The binder covered a largely hydrophobic surface of a Nif3-like dinuclear metal center hexameric protein from Mycoplasmopsis pullorum, made up of a central strand and the helices and loops around it. Nothing here was measured: all structures and outcomes are computed predictions.

Target sequence: MQIKKITDYLLNKYPLSNAEIWDPTGWAIKFRLSEKLTGVMIAIDLTKEVLEKAIELNCNLIITHHPFLFEKTRELELLKAPYKKEMIQIIREKRINVIGFHTNYDNDAYGTSYQIARYLGMENNVTYKDFGYPVSVSYNIKFNAVIHK

Starting binder, a 93-residue minibinder: GKEIKLTITPMPEAKLSGFRLYMVELDLKPEFDIQIEEFKEKLKELVKDGEITKKEAKELLKDFKKYLKAKGKAYKVTLKNFYNDIIEFDKNN

Computed backbone of the complex, before any changes:
């Protein structure tokens, strides 16, 4: 099975168009996707420990929820997260593909935002955007005000 | 910078079409504890500034802890959904 077959399937299920405008979801690092898939590692975050394990287990695809590369430029990313410099070098040497499904997954009808609301008993506060794809859940606005002060 | 204990959950070996599938499960308690402490400090500032009462701060903290618990459960569902999506795709191809 080619890497492209699986990642195209997932991108069709969780389209990038469902993501928030600010969100660098999708491909962080990719190589030749026509290559044979050897192993997939799924994680919330790509940490050094996750990368080490992916190498040990012969994975050439890592799927994350949180984007591995979040900043507008590589320079700013490495300023904020210097440890990623070595990780990126290893990822390139090992030809490991890294893709995220962040707010495009969060906004899915049964994605993260819905699940949080469900566990809080607030599933009736879930709203659907155009064509029922994005799910926007307004959690307590007071949380957001406190976090951003 | 935070120390996170990594646990790789070995899934039953599904004989997939020439590849292996792994799911990483993280212990989120240390990260959530840090977020709780940061939230407490922001709540103290808002009480000191008169923007909320001590009672409101207590209620917000309680609700924030409930939110983090729900988020942890939702992250587990997220990983399982990605895992199951790949299993389903492989069965049909």

The binder's second strand paired with target Val40 and Ile42. Its second helix ran from target Phe143 past Ile116 and Tyr105 to Ile6, and its first helix lay against target Val146. Each round made several changes to the binder and compared the result with the reference, the best design so far, which was initially the starting one.

## Round 1

Changing isoleucine 8 to threonine and lysine 73 to leucine left the prediction about level. The smaller loop residue at 8 lost target Lys53, though binder Ile4 picked up that contact. In the second helix, leucine lay against target Tyr119 as lysine had, suggesting that this contact needed no charge.

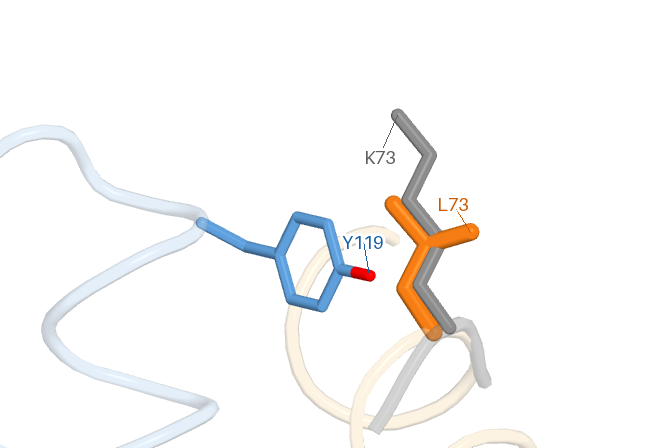
Lysine 73 to leucine beside target Tyr119, with the old side chain gray, the new one orange and target residues blue. The close-ups each come from a single predicted structure, whose polar contacts are dashed; some don't hold up in repeat predictions, and the text doesn't count them.

## Round 2

With tyrosine 22 to phenylalanine, lysine 42 to glutamate and valine 77 to lysine, the design was expected to bind much like the reference. Phe22 kept the strand's backbone hydrogen bonds and its contacts with target Met41, Leu57 and Cys59, so the hydroxyl appeared dispensable. Glu42, in the first helix, lost target Ile147 and only grazed Val146. Lys77 held target Gln115 but not Tyr119.

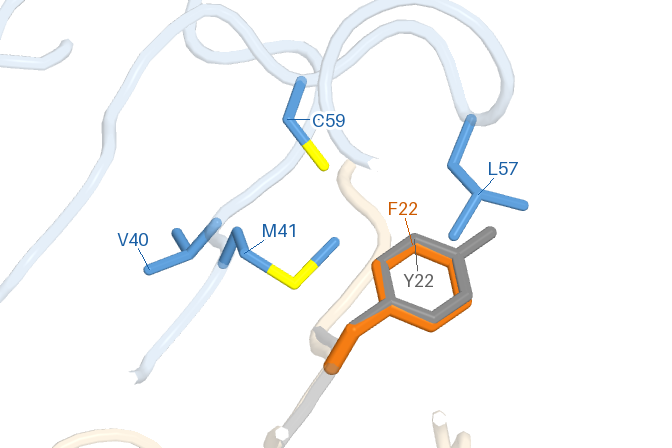
Tyrosine 22 to phenylalanine, with target Val40, Met41, Leu57 and Cys59.

## Round 3

Isoleucine 8 to valine and asparagine 81 to aspartate made no real difference to the prediction. The shorter Val8 only brushed target Lys53. In the second helix, Asp81 preserved the hydrogen bond to target Tyr105, whose hydroxyl can donate to either an amide or a carboxylate.

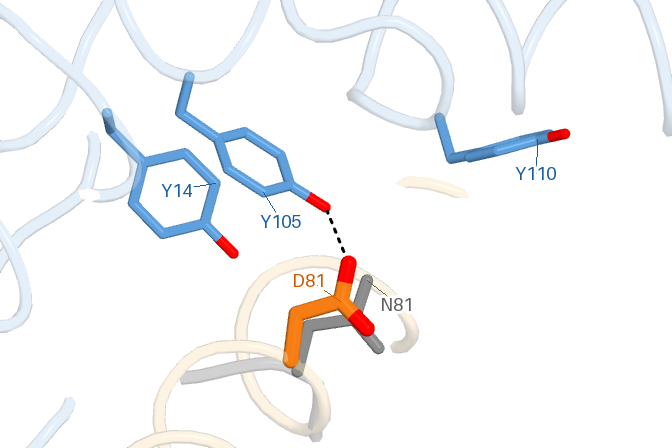
Asparagine 81 to aspartate, with target Tyr14, Tyr105 and Tyr110.

## Round 4

A variant carrying tyrosine 22 to valine, leucine 60 to isoleucine and aspartate 63 to valine came out even with the reference. Val22 no longer reached target Cys59 but kept the strand pairing, which runs through the backbone. In the second helix, Ile60 retained target Lys142 and Phe143, while Val63 added target Tyr139 as binder Tyr67 lost it.

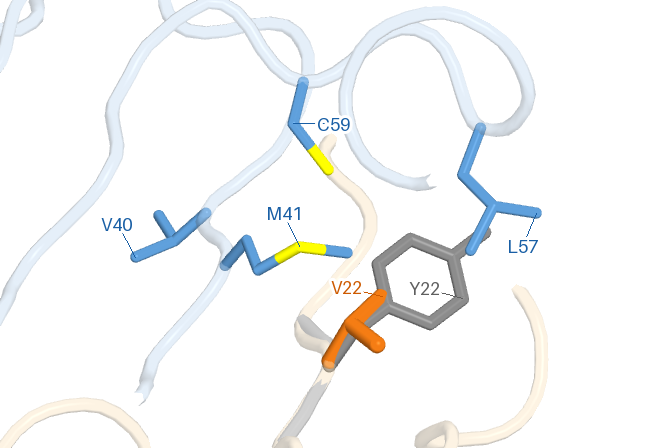
Tyrosine 22 to valine, with target Val40, Met41, Leu57 and Cys59.

## Round 5

Leucine 6 to valine, aspartate 63 to glutamine and valine 77 to leucine yielded a predicted tie. The loop residue at 6 let go of target Glu49 and Val50, and Leu77 lost target Tyr119. Gln63 gained a hydrogen bond to target Asn140, so the losses and the gain may have offset one another.

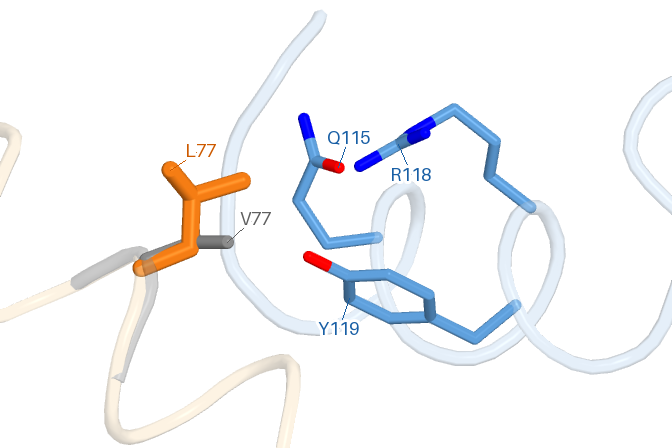
Valine 77 to leucine, with target Gln115, Arg118 and Tyr119.

## Round 6

Expected binding held steady after phenylalanine 39 to tryptophan, asparagine 81 to aspartate and aspartate 85 to glutamate. The bulkier Trp39, in the first helix, touched target Val146 but lost Phe143. Asp81 again bonded to target Tyr105. The longer Glu85 kept the salt bridge with target Lys13 and moved its hydrogen bond from target Tyr14 to Tyr9, suggesting room for either acid.

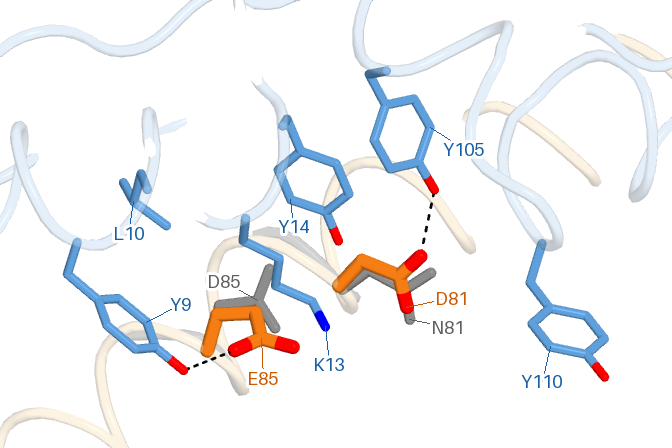
Aspartate 85 to glutamate and asparagine 81 to aspartate, with target Tyr9, Lys13, Tyr14 and Tyr105.

## Round 7

Phenylalanine 39 to tyrosine, leucine 79 to methionine and tyrosine 83 to phenylalanine came out neither ahead nor behind in the prediction. Tyr39 sat only loosely against target Phe143 and Val146. In the second helix, Met79 still covered target Ile42, Ala43 and Ile44, and Phe83 still met Ile42, as befitted nonpolar side chains on a nonpolar surface.

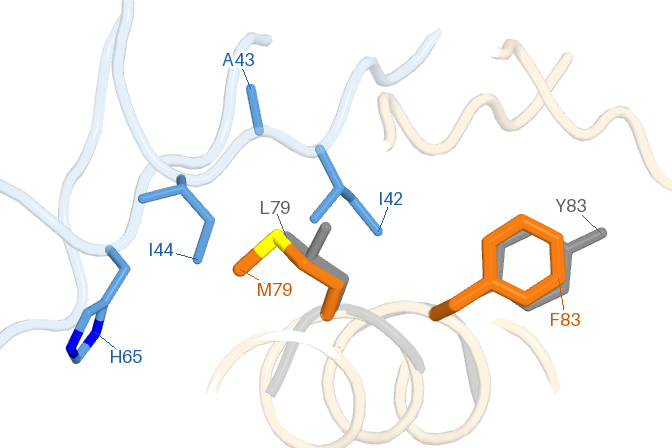
Leucine 79 to methionine and tyrosine 83 to phenylalanine, with target Ile42, Ala43, Ile44 and His65.

## Round 8

The pair serine 17 to alanine and lysine 66 to arginine left the design's predicted standing unchanged. Ala17, in a loop, settled against target Met1, and Arg66, in the second helix, against target Leu120. Both contacts had been marginal, and firming them up brought no evident benefit.

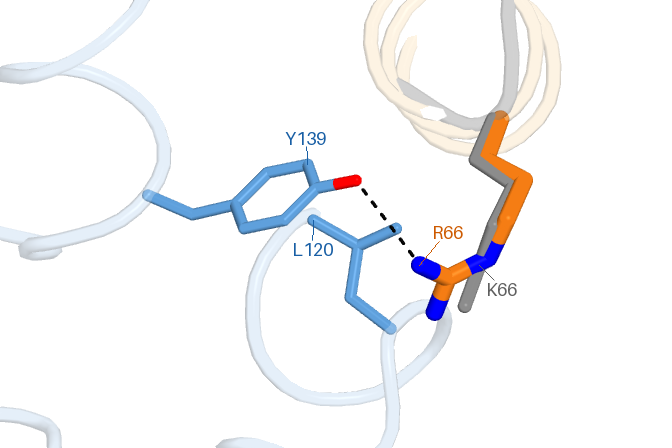
Lysine 66 to arginine, with target Leu120 and Tyr139.

## Round 9

After lysine 66 to aspartate and asparagine 93 to isoleucine, the design was expected to be a comparable binder. Asp66 skimmed target Leu120 as lysine had, so charge seemed to matter little there. Ile93 gave the binder's previously unengaged last residue a contact with target Met1.

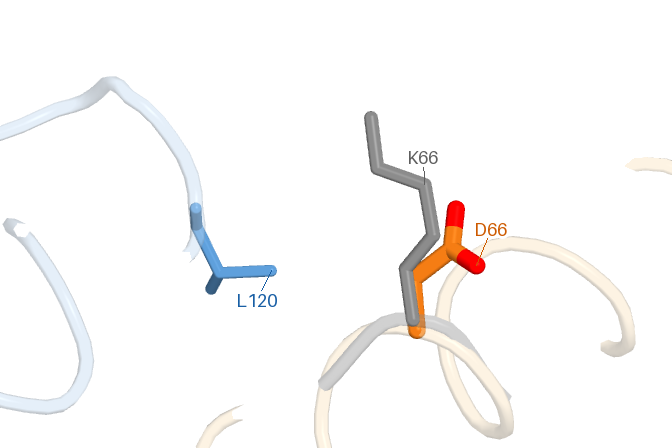
Lysine 66 to aspartate, beside target Leu120.

## Round 10

Arginine 20 to phenylalanine, combined with phenylalanine 82 to leucine, roughly matched the reference in the prediction. Strand position 20 kept its backbone bonds to target Thr38 and Val40. Leu82, in the second helix, held target Tyr14 and Ile42 but lost Ile63, Phe101 and Tyr105. The contacts did not explain why this cost so little.

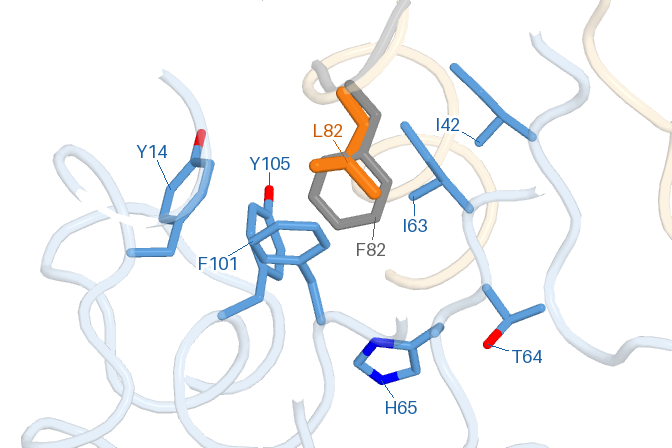
Phenylalanine 82 to leucine, with target Tyr14, Ile42, Ile63, Phe101 and Tyr105.

## Round 11

With proline 12 to tyrosine and glutamate 31 to arginine, the design came out ahead in the prediction and became the reference. Position 31, in the first helix, had made no lasting contact, but arginine formed a salt bridge with target Asp45. Binder Glu3 also paired with target Lys48, though it lay close to the like-charged target Glu49.

Replacing an acid with a base near Asp45 plausibly helped. Position 12 stayed clear of the target, yet removing proline could have favored the binder's first strand, so neither change could be credited alone.

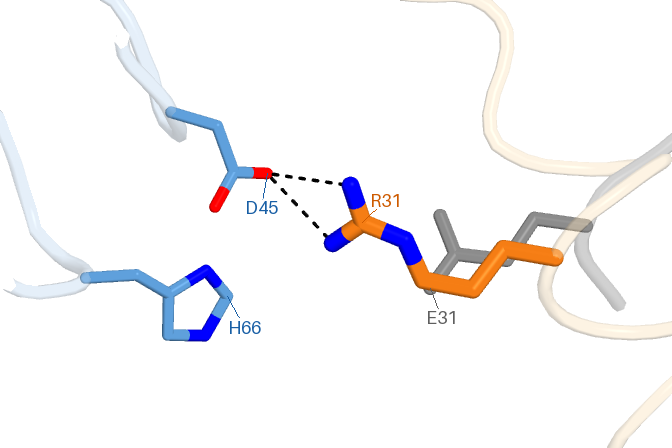
Glutamate 31 to arginine, with target Asp45 and His66.

## Round 12

Leucine 21 to isoleucine and alanine 74 to arginine produced what was expected to be a far weaker binder, and both were dropped. On the pairing strand, Ile21 kept target Ile42 but lost Val40. In the second helix, Arg74 kept target Ile116 but lost Gln115, and binder Glu3 lost its salt bridge. A long, charged side chain may have fitted poorly where alanine had let the helix lie close, although the branching of Ile21 could also have contributed.

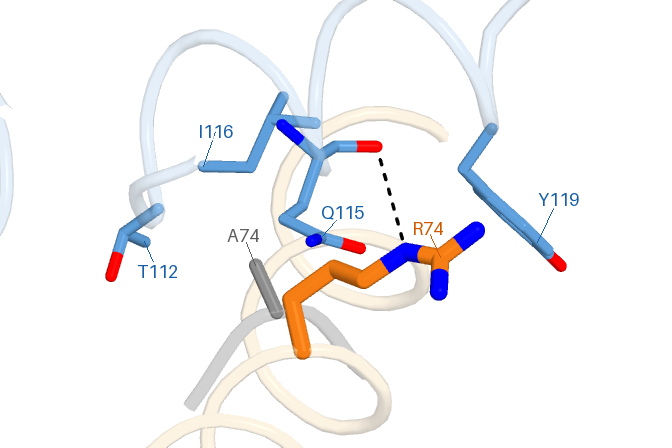
Alanine 74 to arginine, with target Thr112, Gln115, Ile116 and Tyr119.

## Round 13

The prediction barely moved with tyrosine 22 to isoleucine, leucine 60 to isoleucine and valine 77 to leucine. Like valine earlier, Ile22 kept the strand pairing and gave up target Cys59. Ile60 lost target Phe143 and Leu77 lost target Tyr119, while binder Val24 and Leu26 gained target Val50.

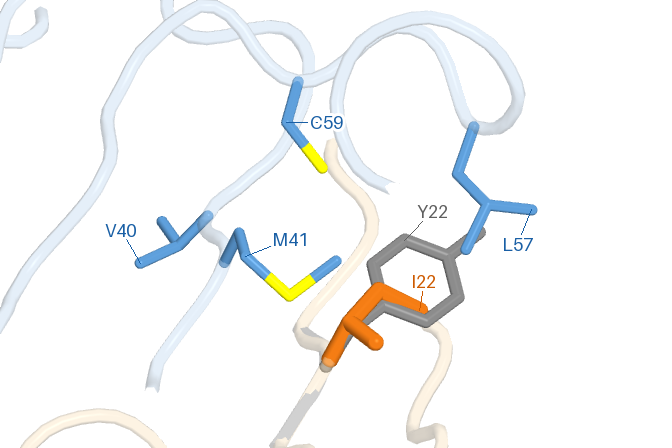
Tyrosine 22 to isoleucine, with target Val40, Met41, Leu57 and Cys59.

## Round 14

Glutamate 3 to leucine, phenylalanine 82 to glycine and tyrosine 83 to aspartate put the design far behind in the prediction, and none was kept. No reliable binding arrangement emerged, so new contacts could not be assigned. In the reference, Glu3 had paired with target Lys48, Phe82 had nestled among target Tyr14, Ile42, Phe101 and Tyr105, and binder Tyr83 had covered target Ile42. Glycine removes a side chain and destabilizes helices, and aspartate is costly to bury, so these two were likely culprits, though neither was tested alone.

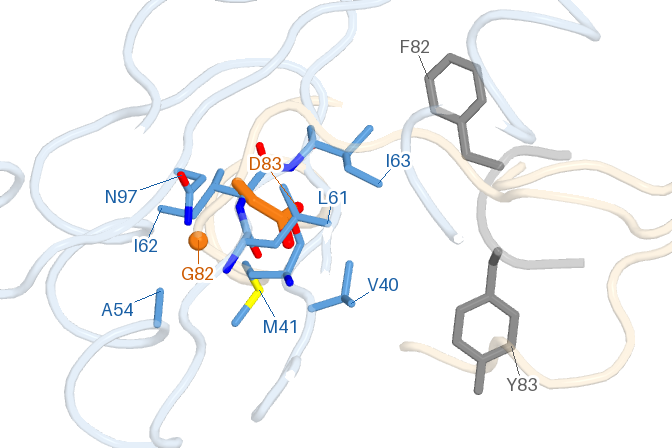
Phenylalanine 82 to glycine and tyrosine 83 to aspartate, with the variant laid onto the earlier design's pose, near target Val40, Met41 and Ile63.

## Round 15

The design with leucine 6 to glutamine, proline 10 to lysine and lysine 42 to glutamate was expected to be a stronger binder and replaced the reference. Leu6 had only grazed target Glu49, whereas Gln6 hydrogen-bonded to target Asp45. Binder Ile8 gained a backbone bond to target Glu49, Leu26 reached target Asp45 and Val50, and Glu3 no longer crowded Glu49.

Position 10, in the first strand, remained off the interface, and position 42 stayed marginal near target Val146 and Lys149. A better-seated N-terminal loop was a plausible explanation, but the changes were not separated.

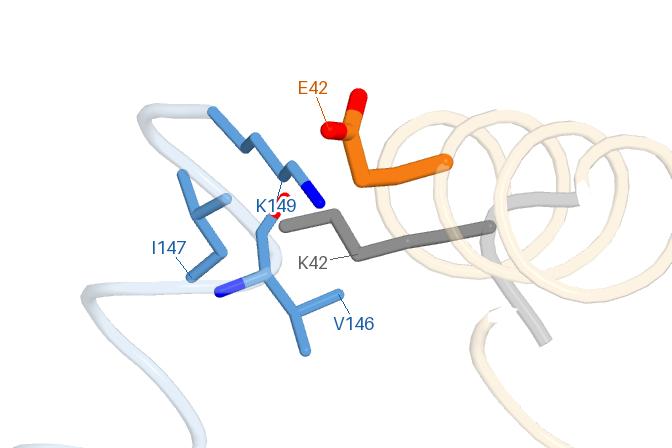
Lysine 42 to glutamate, with target Val146, Ile147 and Lys149.

## Round 16

Glutamate 42 to isoleucine, tyrosine 67 to phenylalanine and phenylalanine 82 to leucine finished level in the prediction, so the reference stood. Ile42 in the binder scarcely reached target Val146. Phe67 kept target Ile116 but lost Tyr139 and Phe143. Leu82 again held target Tyr14 and Ile42, suggesting that a smaller hydrophobic group could suffice.

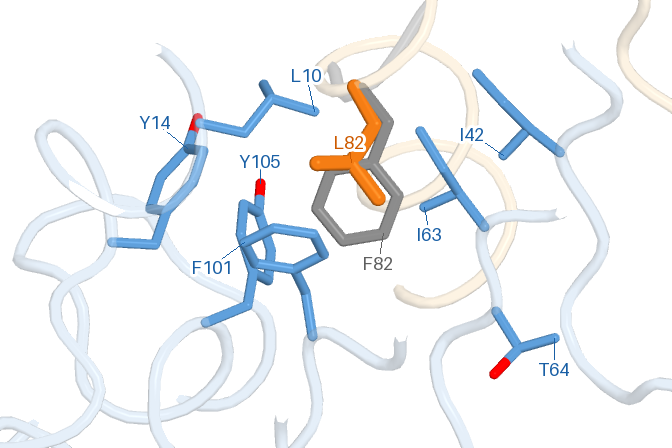
Phenylalanine 82 to leucine, with target Tyr14, Ile42, Phe101 and Tyr105.

## What the predictions favored

The best design came from round 15. It carried Gln6, Lys10, Tyr12, Arg31 and Glu42, had a confidently modelled interface, and was expected to be a far stronger binder than the starting design.

Final sequence: GKEIKQTITKMYEAKLSGFRLYMVELDLKPRFDIQIEEFKEELKELVKDGEITKKEAKELLKDFKKYLKAKGKAYKVTLKNFYNDIIEFDKNN

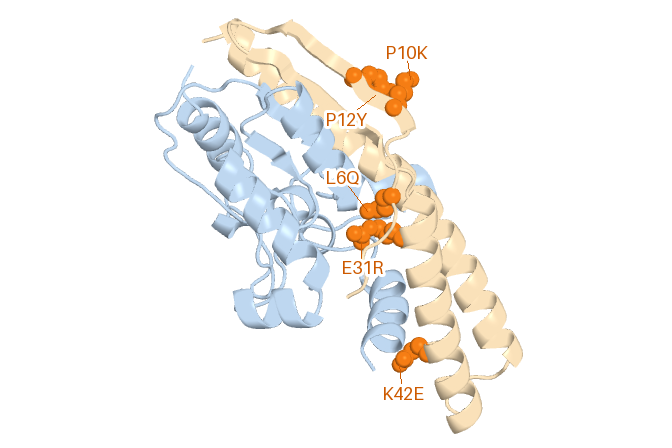
The final complex, with the target pale blue, the binder pale orange and side chains that differ from the start as orange spheres.

The predictions favored a binder strand paired with target Val40 and Ile42, with Phe19, Leu21 and Val24 supplying nonpolar contacts and position 22 accepting aromatic or branched hydrophobic residues. Along the second helix, they favored hydrophobic groups at 79, 82 and 83 over target Ile42, and a hydrogen-bond acceptor at 81 and an acid at 85 appeared to suit target Tyr105 and Lys13. Binder Tyr75, Thr78, Ile86 and Phe89 also carried the interface but were never varied.

Both predicted gains included a new polar partner for target Asp45, Arg31 and then Gln6, and each also removed a proline from the first strand. Extra peripheral contacts at 17, 66 and 93 earned little. The combinations to avoid, by these predictions, were arginine at the small position 74 with isoleucine at 21, and glycine and aspartate in place of the hydrophobic pair at 82 and 83 with leucine at 3.